User: Which surface of the flagellar assembly factor FliW, from Negativicutes, does this 68-residue minibinder cover?

Target: MRKITTTRFGEIEEDESKIVHFAAGLPAFEDEHEFIIIPYDEESPYVFLQSAVTPDLAFLMAIPFIFFPDYEFRLEDDVLESLALERQEDLLLYTLLTIPGKDIREMTANLLAPIVINSRTNEGCQIVLDKSGYCTKHKLFSKKAEDKEASEREAN

Starting binder: NPEVDIEKLKELYKDKLEKFRKRAEKVYEKKKKEFGLPENPDFSYILYFYAYYVFFANGMPLDDSFLQ

Model: Its first helix lies across the target's hydrophobic Ile63, Phe65 and Ile66. Its second helix and tail cover target Tyr46, Phe48, Leu60 and Ile104, reaching Arg8. All structures and binding effects here are inferred by computation, not observed.

User: Would p.Lys10Met/p.Phe55Tyr/p.Leu67Gln make the binder stronger or weaker?

Model: Far weaker, by prediction. Originally, binder Lys10 hydrogen-bonds to the target backbone, Phe55 sits among hydrophobic side chains, and Leu67 meets target Pro100. This candidate cannot be placed reliably, so its contacts are unknown. The starting design remains the incumbent, the best so far, on which each candidate builds.

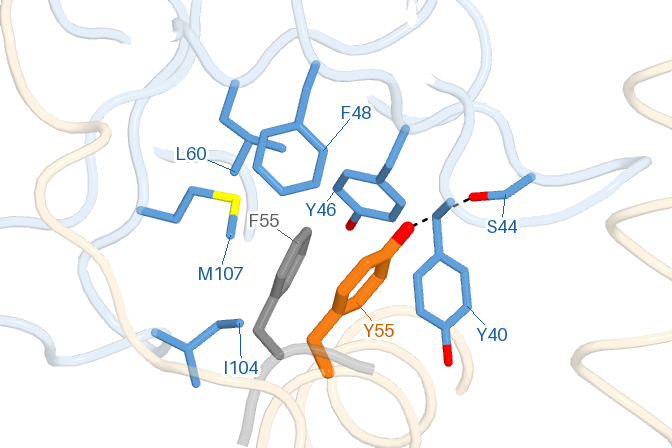
Binder p.Phe55Tyr near target Tyr46, Leu60 and Ile104, with the old side chain gray, the new orange and the target's blue. Only one of the repeated predictions is pictured each time, with dashes for its possible hydrogen bonds; some don't hold up in repeat predictions, and the text doesn't count them.

User: What's p.Leu12Val/p.Phe55Tyr/p.Phe56Tyr likely to do to binding?

Model: Likely nothing, the predictions say, so the incumbent stays. Binder Val12 only grazes target Gln88, Tyr55 keeps just target Ile104, and Tyr56 has no stable partner. These thinner contacts don't explain the tie.

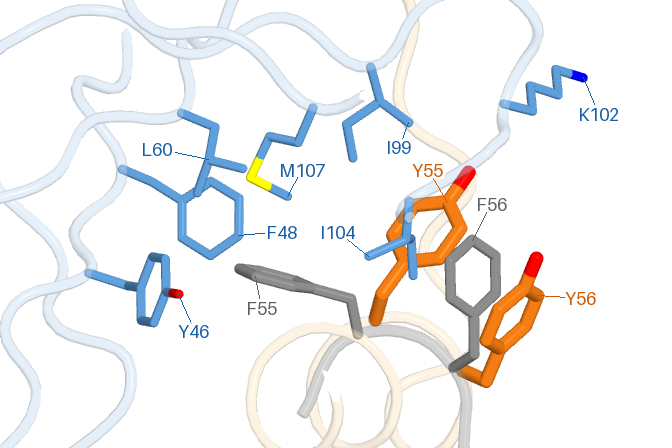
Mutations p.Phe55Tyr/p.Phe56Tyr near target Tyr46, Lys102 and Ile104.

User: Is binding preserved, improved or reduced following p.Val4Ile/p.Met60Trp/p.Asp63Glu?

Model: Improved, as modelled, making this the incumbent. Binder Ile4 reaches target Leu80 and Leu85. Binder Trp60 keeps methionine's partners, target Phe9 and Phe48, and adds Pro39, Tyr40, Tyr46 and Val47. A broad ring plausibly suits this aromatic patch, and the added packing may outweigh position 63's lost salt bridge to target Arg8.

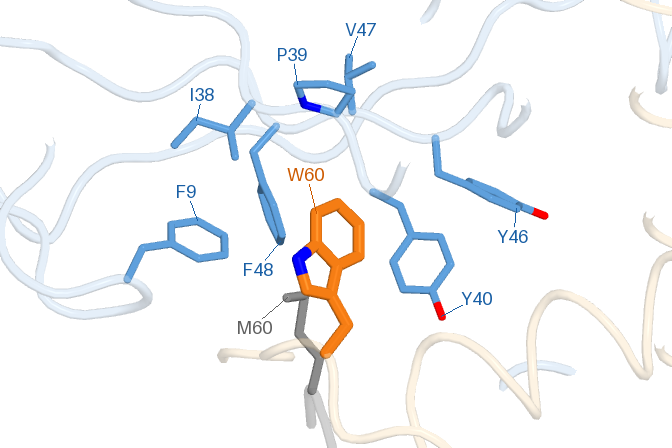
Mutation p.Met60Trp among target Phe9, Tyr40, Tyr46 and Phe48.

User: Would you call p.Leu47Arg/p.Ala51Val/p.Trp60Met stronger or weaker?

Model: Predicted weaker, and it is dropped. Binder Met60 retains only target Tyr40 from tryptophan's patch. Binder Arg47 bonds to target Ile66's backbone but brings charge beside Phe67, while binder Val51 trades target Phe141 for Tyr46 and Ile104. Losing the ring probably contributes.

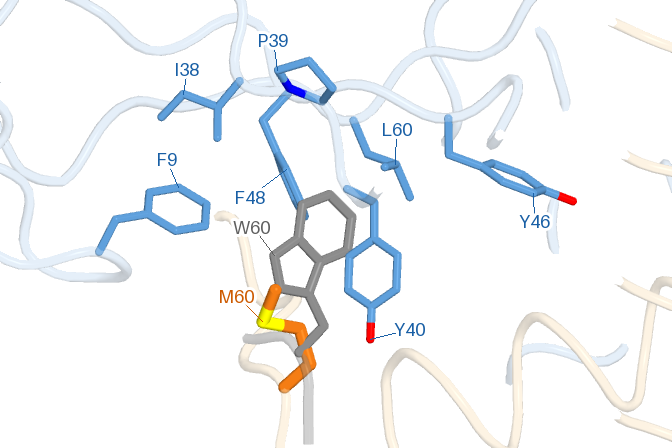
Mutation p.Trp60Met near target Phe9, Tyr40 and Phe48.

User: What should p.Asp5Ser/p.Glu63Asp/p.Phe66Leu do to binding?

Model: It is expected to enhance it, and all three carry forward. Binder Asp63 regains the salt bridge to target Arg8, suggesting the shorter acid fits better. Binder Ser5 keeps the backbone bond to target Gln88, and Leu66, like phenylalanine, touches target Phe48 and Leu60.

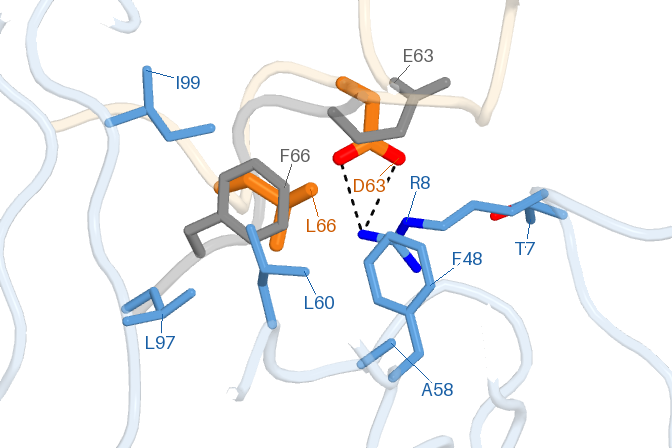
Mutations p.Glu63Asp/p.Phe66Leu beside target Arg8, Phe48 and Leu60.

User: Does p.Asp42Ser/p.Leu47Phe/p.Leu67Asn preserve, improve or reduce binding?

Model: Predicted binding is preserved, and the incumbent stands. Binder Ser42 exchanges a hydrogen bond to target Ser142 for contact with Ala150. Binder Phe47 swaps target Phe141 for Pro45, and binder Asn67 merely brushes target Ile99, where leucine rested.

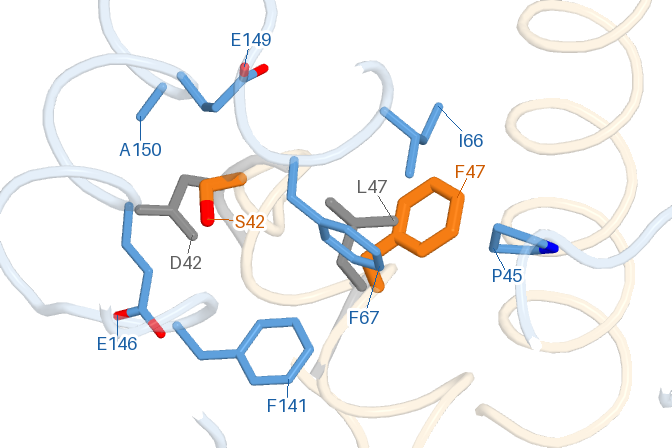
Mutations p.Asp42Ser/p.Leu47Phe near target Pro45, Phe67 and Ala150.

User: Stronger or weaker with p.Lys30Glu/p.Leu47Phe/p.Leu62Ile/p.Leu67Asn?

Model: Computed to be stronger, and it becomes the incumbent. Binder Phe47 again meets target Pro45, Ile66 and Phe67, while binder Asn67 now hydrogen-bonds to target Ile99's backbone. Binder position 62 still touches that isoleucine, and 30 still lacks a steady partner. The previous candidate shares two of these mutations, so the differences at 30, 42 or 62 presumably matter.

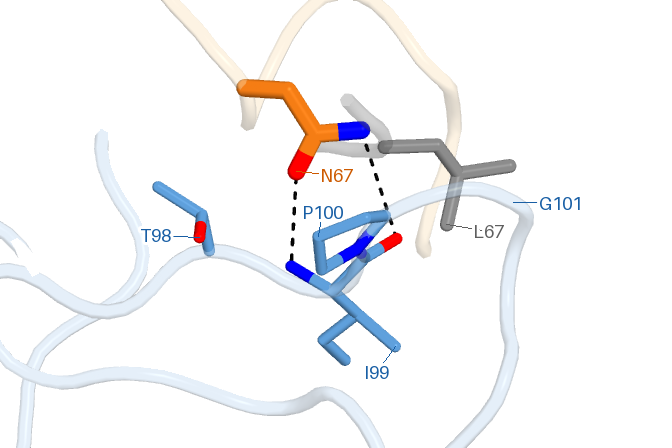
Mutation p.Leu67Asn beside target Thr98 and Ile99, with the old binder overlaid on the new pose.

User: What's the likely effect of p.Arg21Gln/p.Arg23Leu/p.Phe55Trp?

Model: Diminished binding is predicted, so nothing carries forward. Binder Leu23 cannot make arginine's salt bridges to target Asp41 and Glu43. Binder Trp55, though larger, loses target Tyr46 and Met107. Position 21 stays marginal.

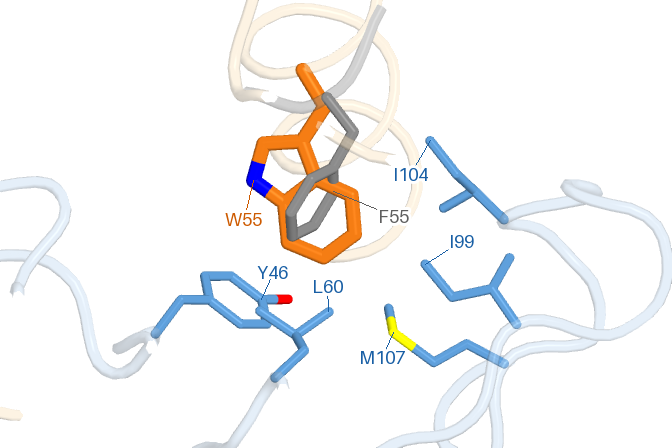
Mutation p.Phe55Trp among target Tyr46, Leu60, Ile104 and Met107.

User: Is binding preserved, improved or reduced after p.Phe20Arg/p.Val54Trp/p.Leu66Thr?

Model: Greatly reduced in the prediction; the incumbent holds. Binder Arg20 gains a bond to target Ser44's backbone but loses Ile63. Binder Thr66 leaves target Phe48 for Arg8 and Ala58, while position 54 stays on target Tyr40. Making two hydrophobic contacts polar may be the cost.

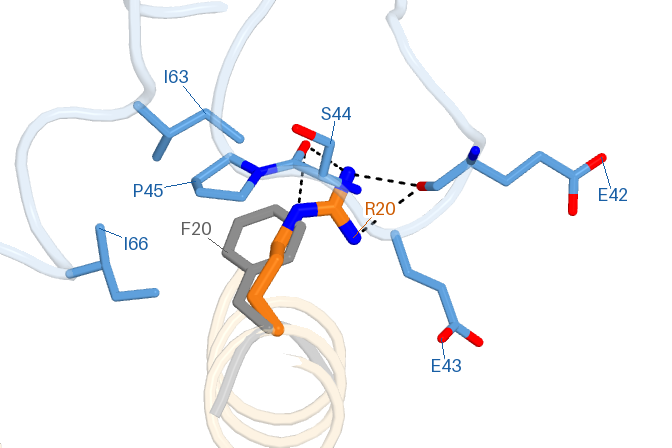
Mutation p.Phe20Arg near target Ser44, Pro45, Ile63 and Ile66.

User: Would p.Lys16Val/p.Arg23Ile/p.Tyr48Lys be stronger or weaker?

Model: Much weaker, as computed, and it is set aside. Binder Lys48 keeps target Phe141 but loses Ile104 and Arg105, whose like charge may repel it. Binder position 23 again forfeits its salt bridges, and 16 remains peripheral.

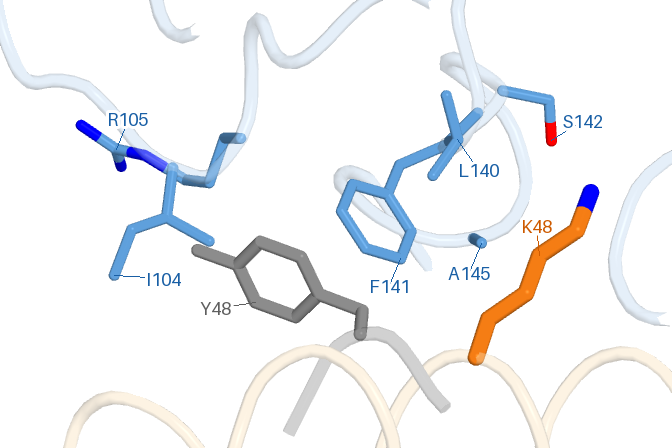
Mutation p.Tyr48Lys near target Ile104, Arg105 and Phe141.

User: What's p.Ile4Val/p.Ser5Asp/p.Asn67Leu likely to do?

Model: Diminish predicted binding, leaving the incumbent in place. Binder positions 4 and 5 keep their partners. Binder Leu67 loses asparagine's bond to target Ile99, though binder Leu66 gains a backbone bond there. Binder Glu7 approaches target Glu72, possibly adding repulsion, but the contacts offer no clear cause.

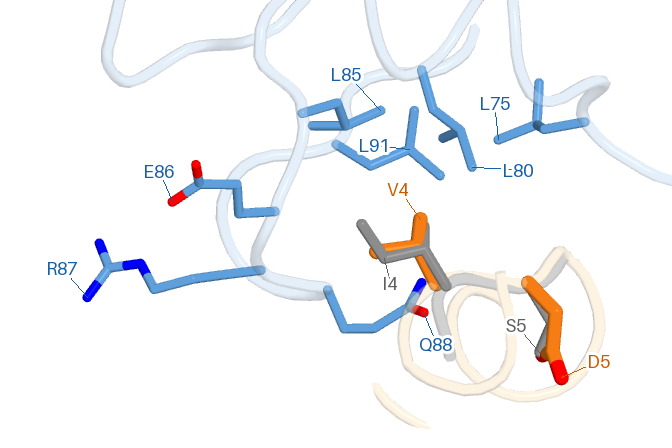
Mutations p.Ile4Val/p.Ser5Asp beside target Leu80, Leu85 and Gln88.

User: Does p.Phe20Leu/p.Trp60Val/p.Ser65Asp/p.Asn67Val preserve, improve or reduce binding?

Model: Modelled binding is sharply reduced, so it is discarded. Binder Val60 leaves the aromatic patch for target Ile99, Lys102 and Ile104. Binder positions 65 and 67 lose their hydrogen bonds to target Arg8 and Ile99, suggesting a displaced tail. Binder Leu20 also covers less than phenylalanine.

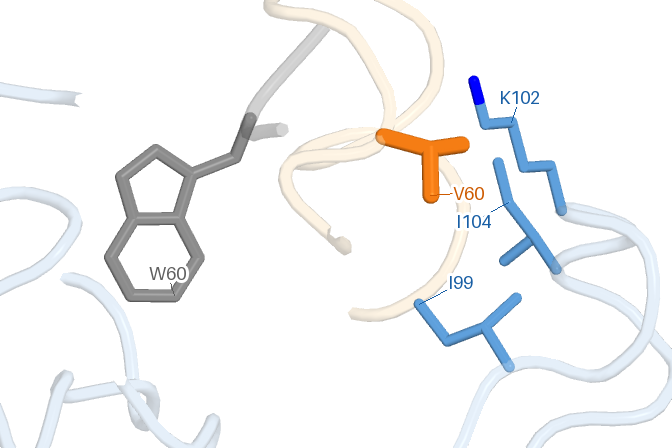
Mutation p.Trp60Val near target Ile99, Lys102 and Ile104, with the old binder overlaid on the new pose.

User: Is p.Lys8Gln/p.Leu17Ser/p.Arg21Lys/p.Ala51Gln a stronger or weaker binder?

Model: Predicted far weaker; the incumbent remains. Binder Ser17 largely surrenders leucine's hold on target Phe65 and Ile66, a plausible cause. Binder Gln51 hydrogen-bonds to target Tyr46 but loses Ile104. Contacts at binder positions 8 and 21 change little.

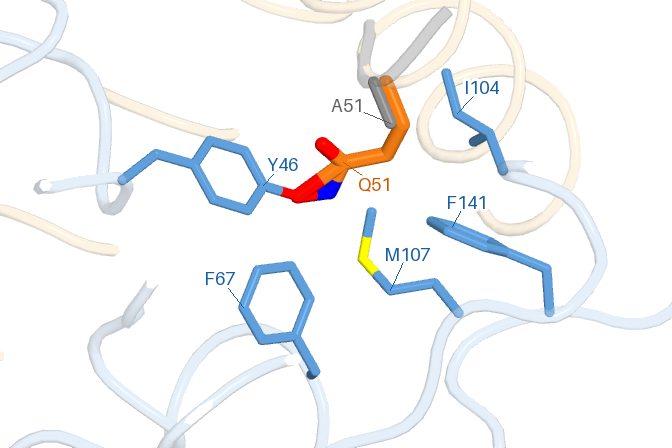
Mutation p.Ala51Gln among target Tyr46, Ile104 and Phe141.

User: How is p.Ser5Tyr/p.Lys16Met/p.Leu66Trp/p.Asn67Thr likely to affect binding?

Model: A large decline is expected, and it isn't kept. Binder Tyr5 retains its backbone bond, Met16 engages target Ile63, and Trp66 adds packing and hydrogen bonds. However, binder Thr67 loses the bond to target Ile99, and binder Tyr50 its bond to target Ser44. These mixed changes don't explain so large a drop.

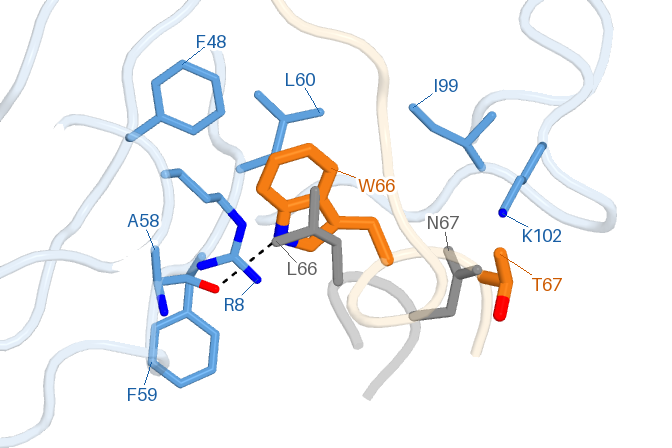
Mutations p.Leu66Trp/p.Asn67Thr near target Phe48, Ala58, Ile99 and Lys102.

User: Preserved, improved or reduced with p.Ile6Trp/p.Lys8Asn/p.Phe20Tyr?

Model: Reduced, by prediction, so the incumbent continues. Binder Trp6 bonds to target Phe73's backbone and trades Leu75 for Leu93, but its bulk may nudge binder Ile4 off target Glu86 and Arg87. Binder Asn8 scarcely reaches target Gln88, and Tyr20 loses target Ile66.

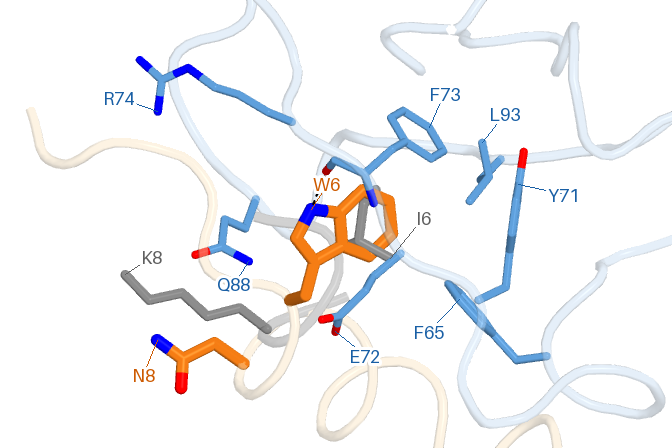
Mutations p.Ile6Trp/p.Lys8Asn beside target Phe65, Phe73 and Gln88.

User: What would p.Leu9Tyr/p.Leu12Asn/p.Val54Lys/p.Asn67Trp likely do?

Model: Greatly diminish computed binding, so it is dropped. Binder Tyr9 bonds to target Leu93's backbone while binder Tyr13 loses that bond, suggesting competition. Binder Asn12 loosens from target Gln88, Lys54 leaves target Tyr40, and Trp67 abandons target Ile99 for Phe48, Ala58 and Leu60.

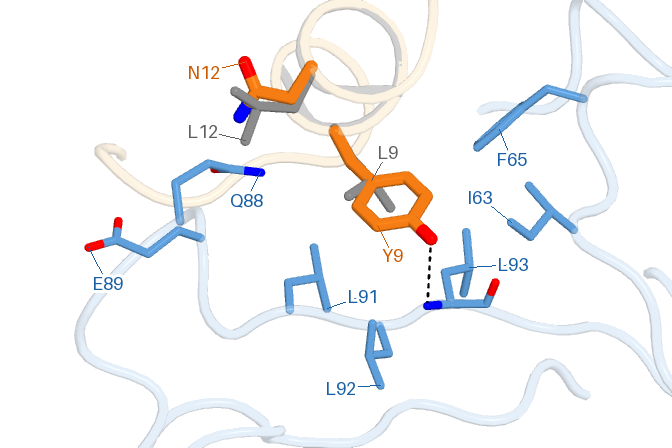
Mutations p.Leu9Tyr/p.Leu12Asn near target Phe65, Gln88 and Leu93.

User: Which design is best overall?

Model: The incumbent formed by p.Lys30Glu/p.Leu47Phe/p.Leu62Ile/p.Leu67Asn, which also inherits p.Val4Ile/p.Asp5Ser/p.Met60Trp/p.Phe66Leu. It is predicted to bind far better than the start, with a confidently modelled interface.

Final binder: NPEISIEKLKELYKDKLEKFRKRAEKVYEEKKKEFGLPENPDFSYIFYFYAYYVFFANGWPIDDSLNQ

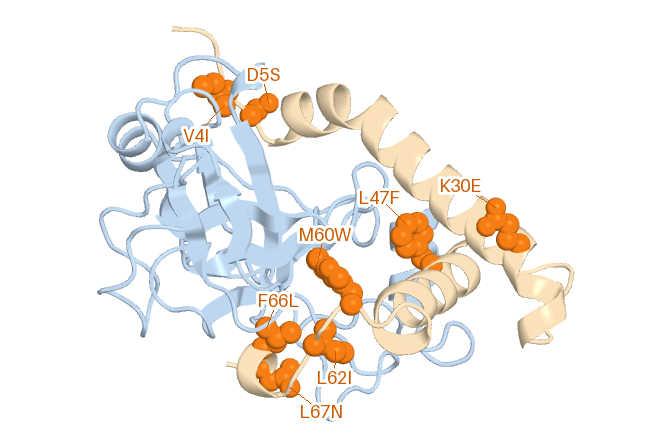
The final complex, with the target pale blue, the binder pale orange and side chains differing from the start as orange spheres.

User: What does this target want from a binder?

Model: The mutations come in groups, so individual preferences are inferences. The predictions favor hydrophobic binder residues Ile6, Leu9, Leu17, Phe20 and Phe47 along the surface around target Phe65 and Ile66. They also favor aromatic Tyr48 and Phe55 by target Ile104, a broad Trp60 against target Phe9, Tyr40 and Phe48, and binder Leu66 on that same Phe48.

Around this core, they favor matched polar groups on the binder: Arg23 for target Asp41 and Glu43, Asp63 and Ser65 for target Arg8, and Tyr13 and Asn67 for the target backbone.

They argue against putting charged or small polar residues in the hydrophobic core, removing binder Arg23's charge, shrinking binder Trp60, or adding bulk that wins local contacts while other positions lose theirs.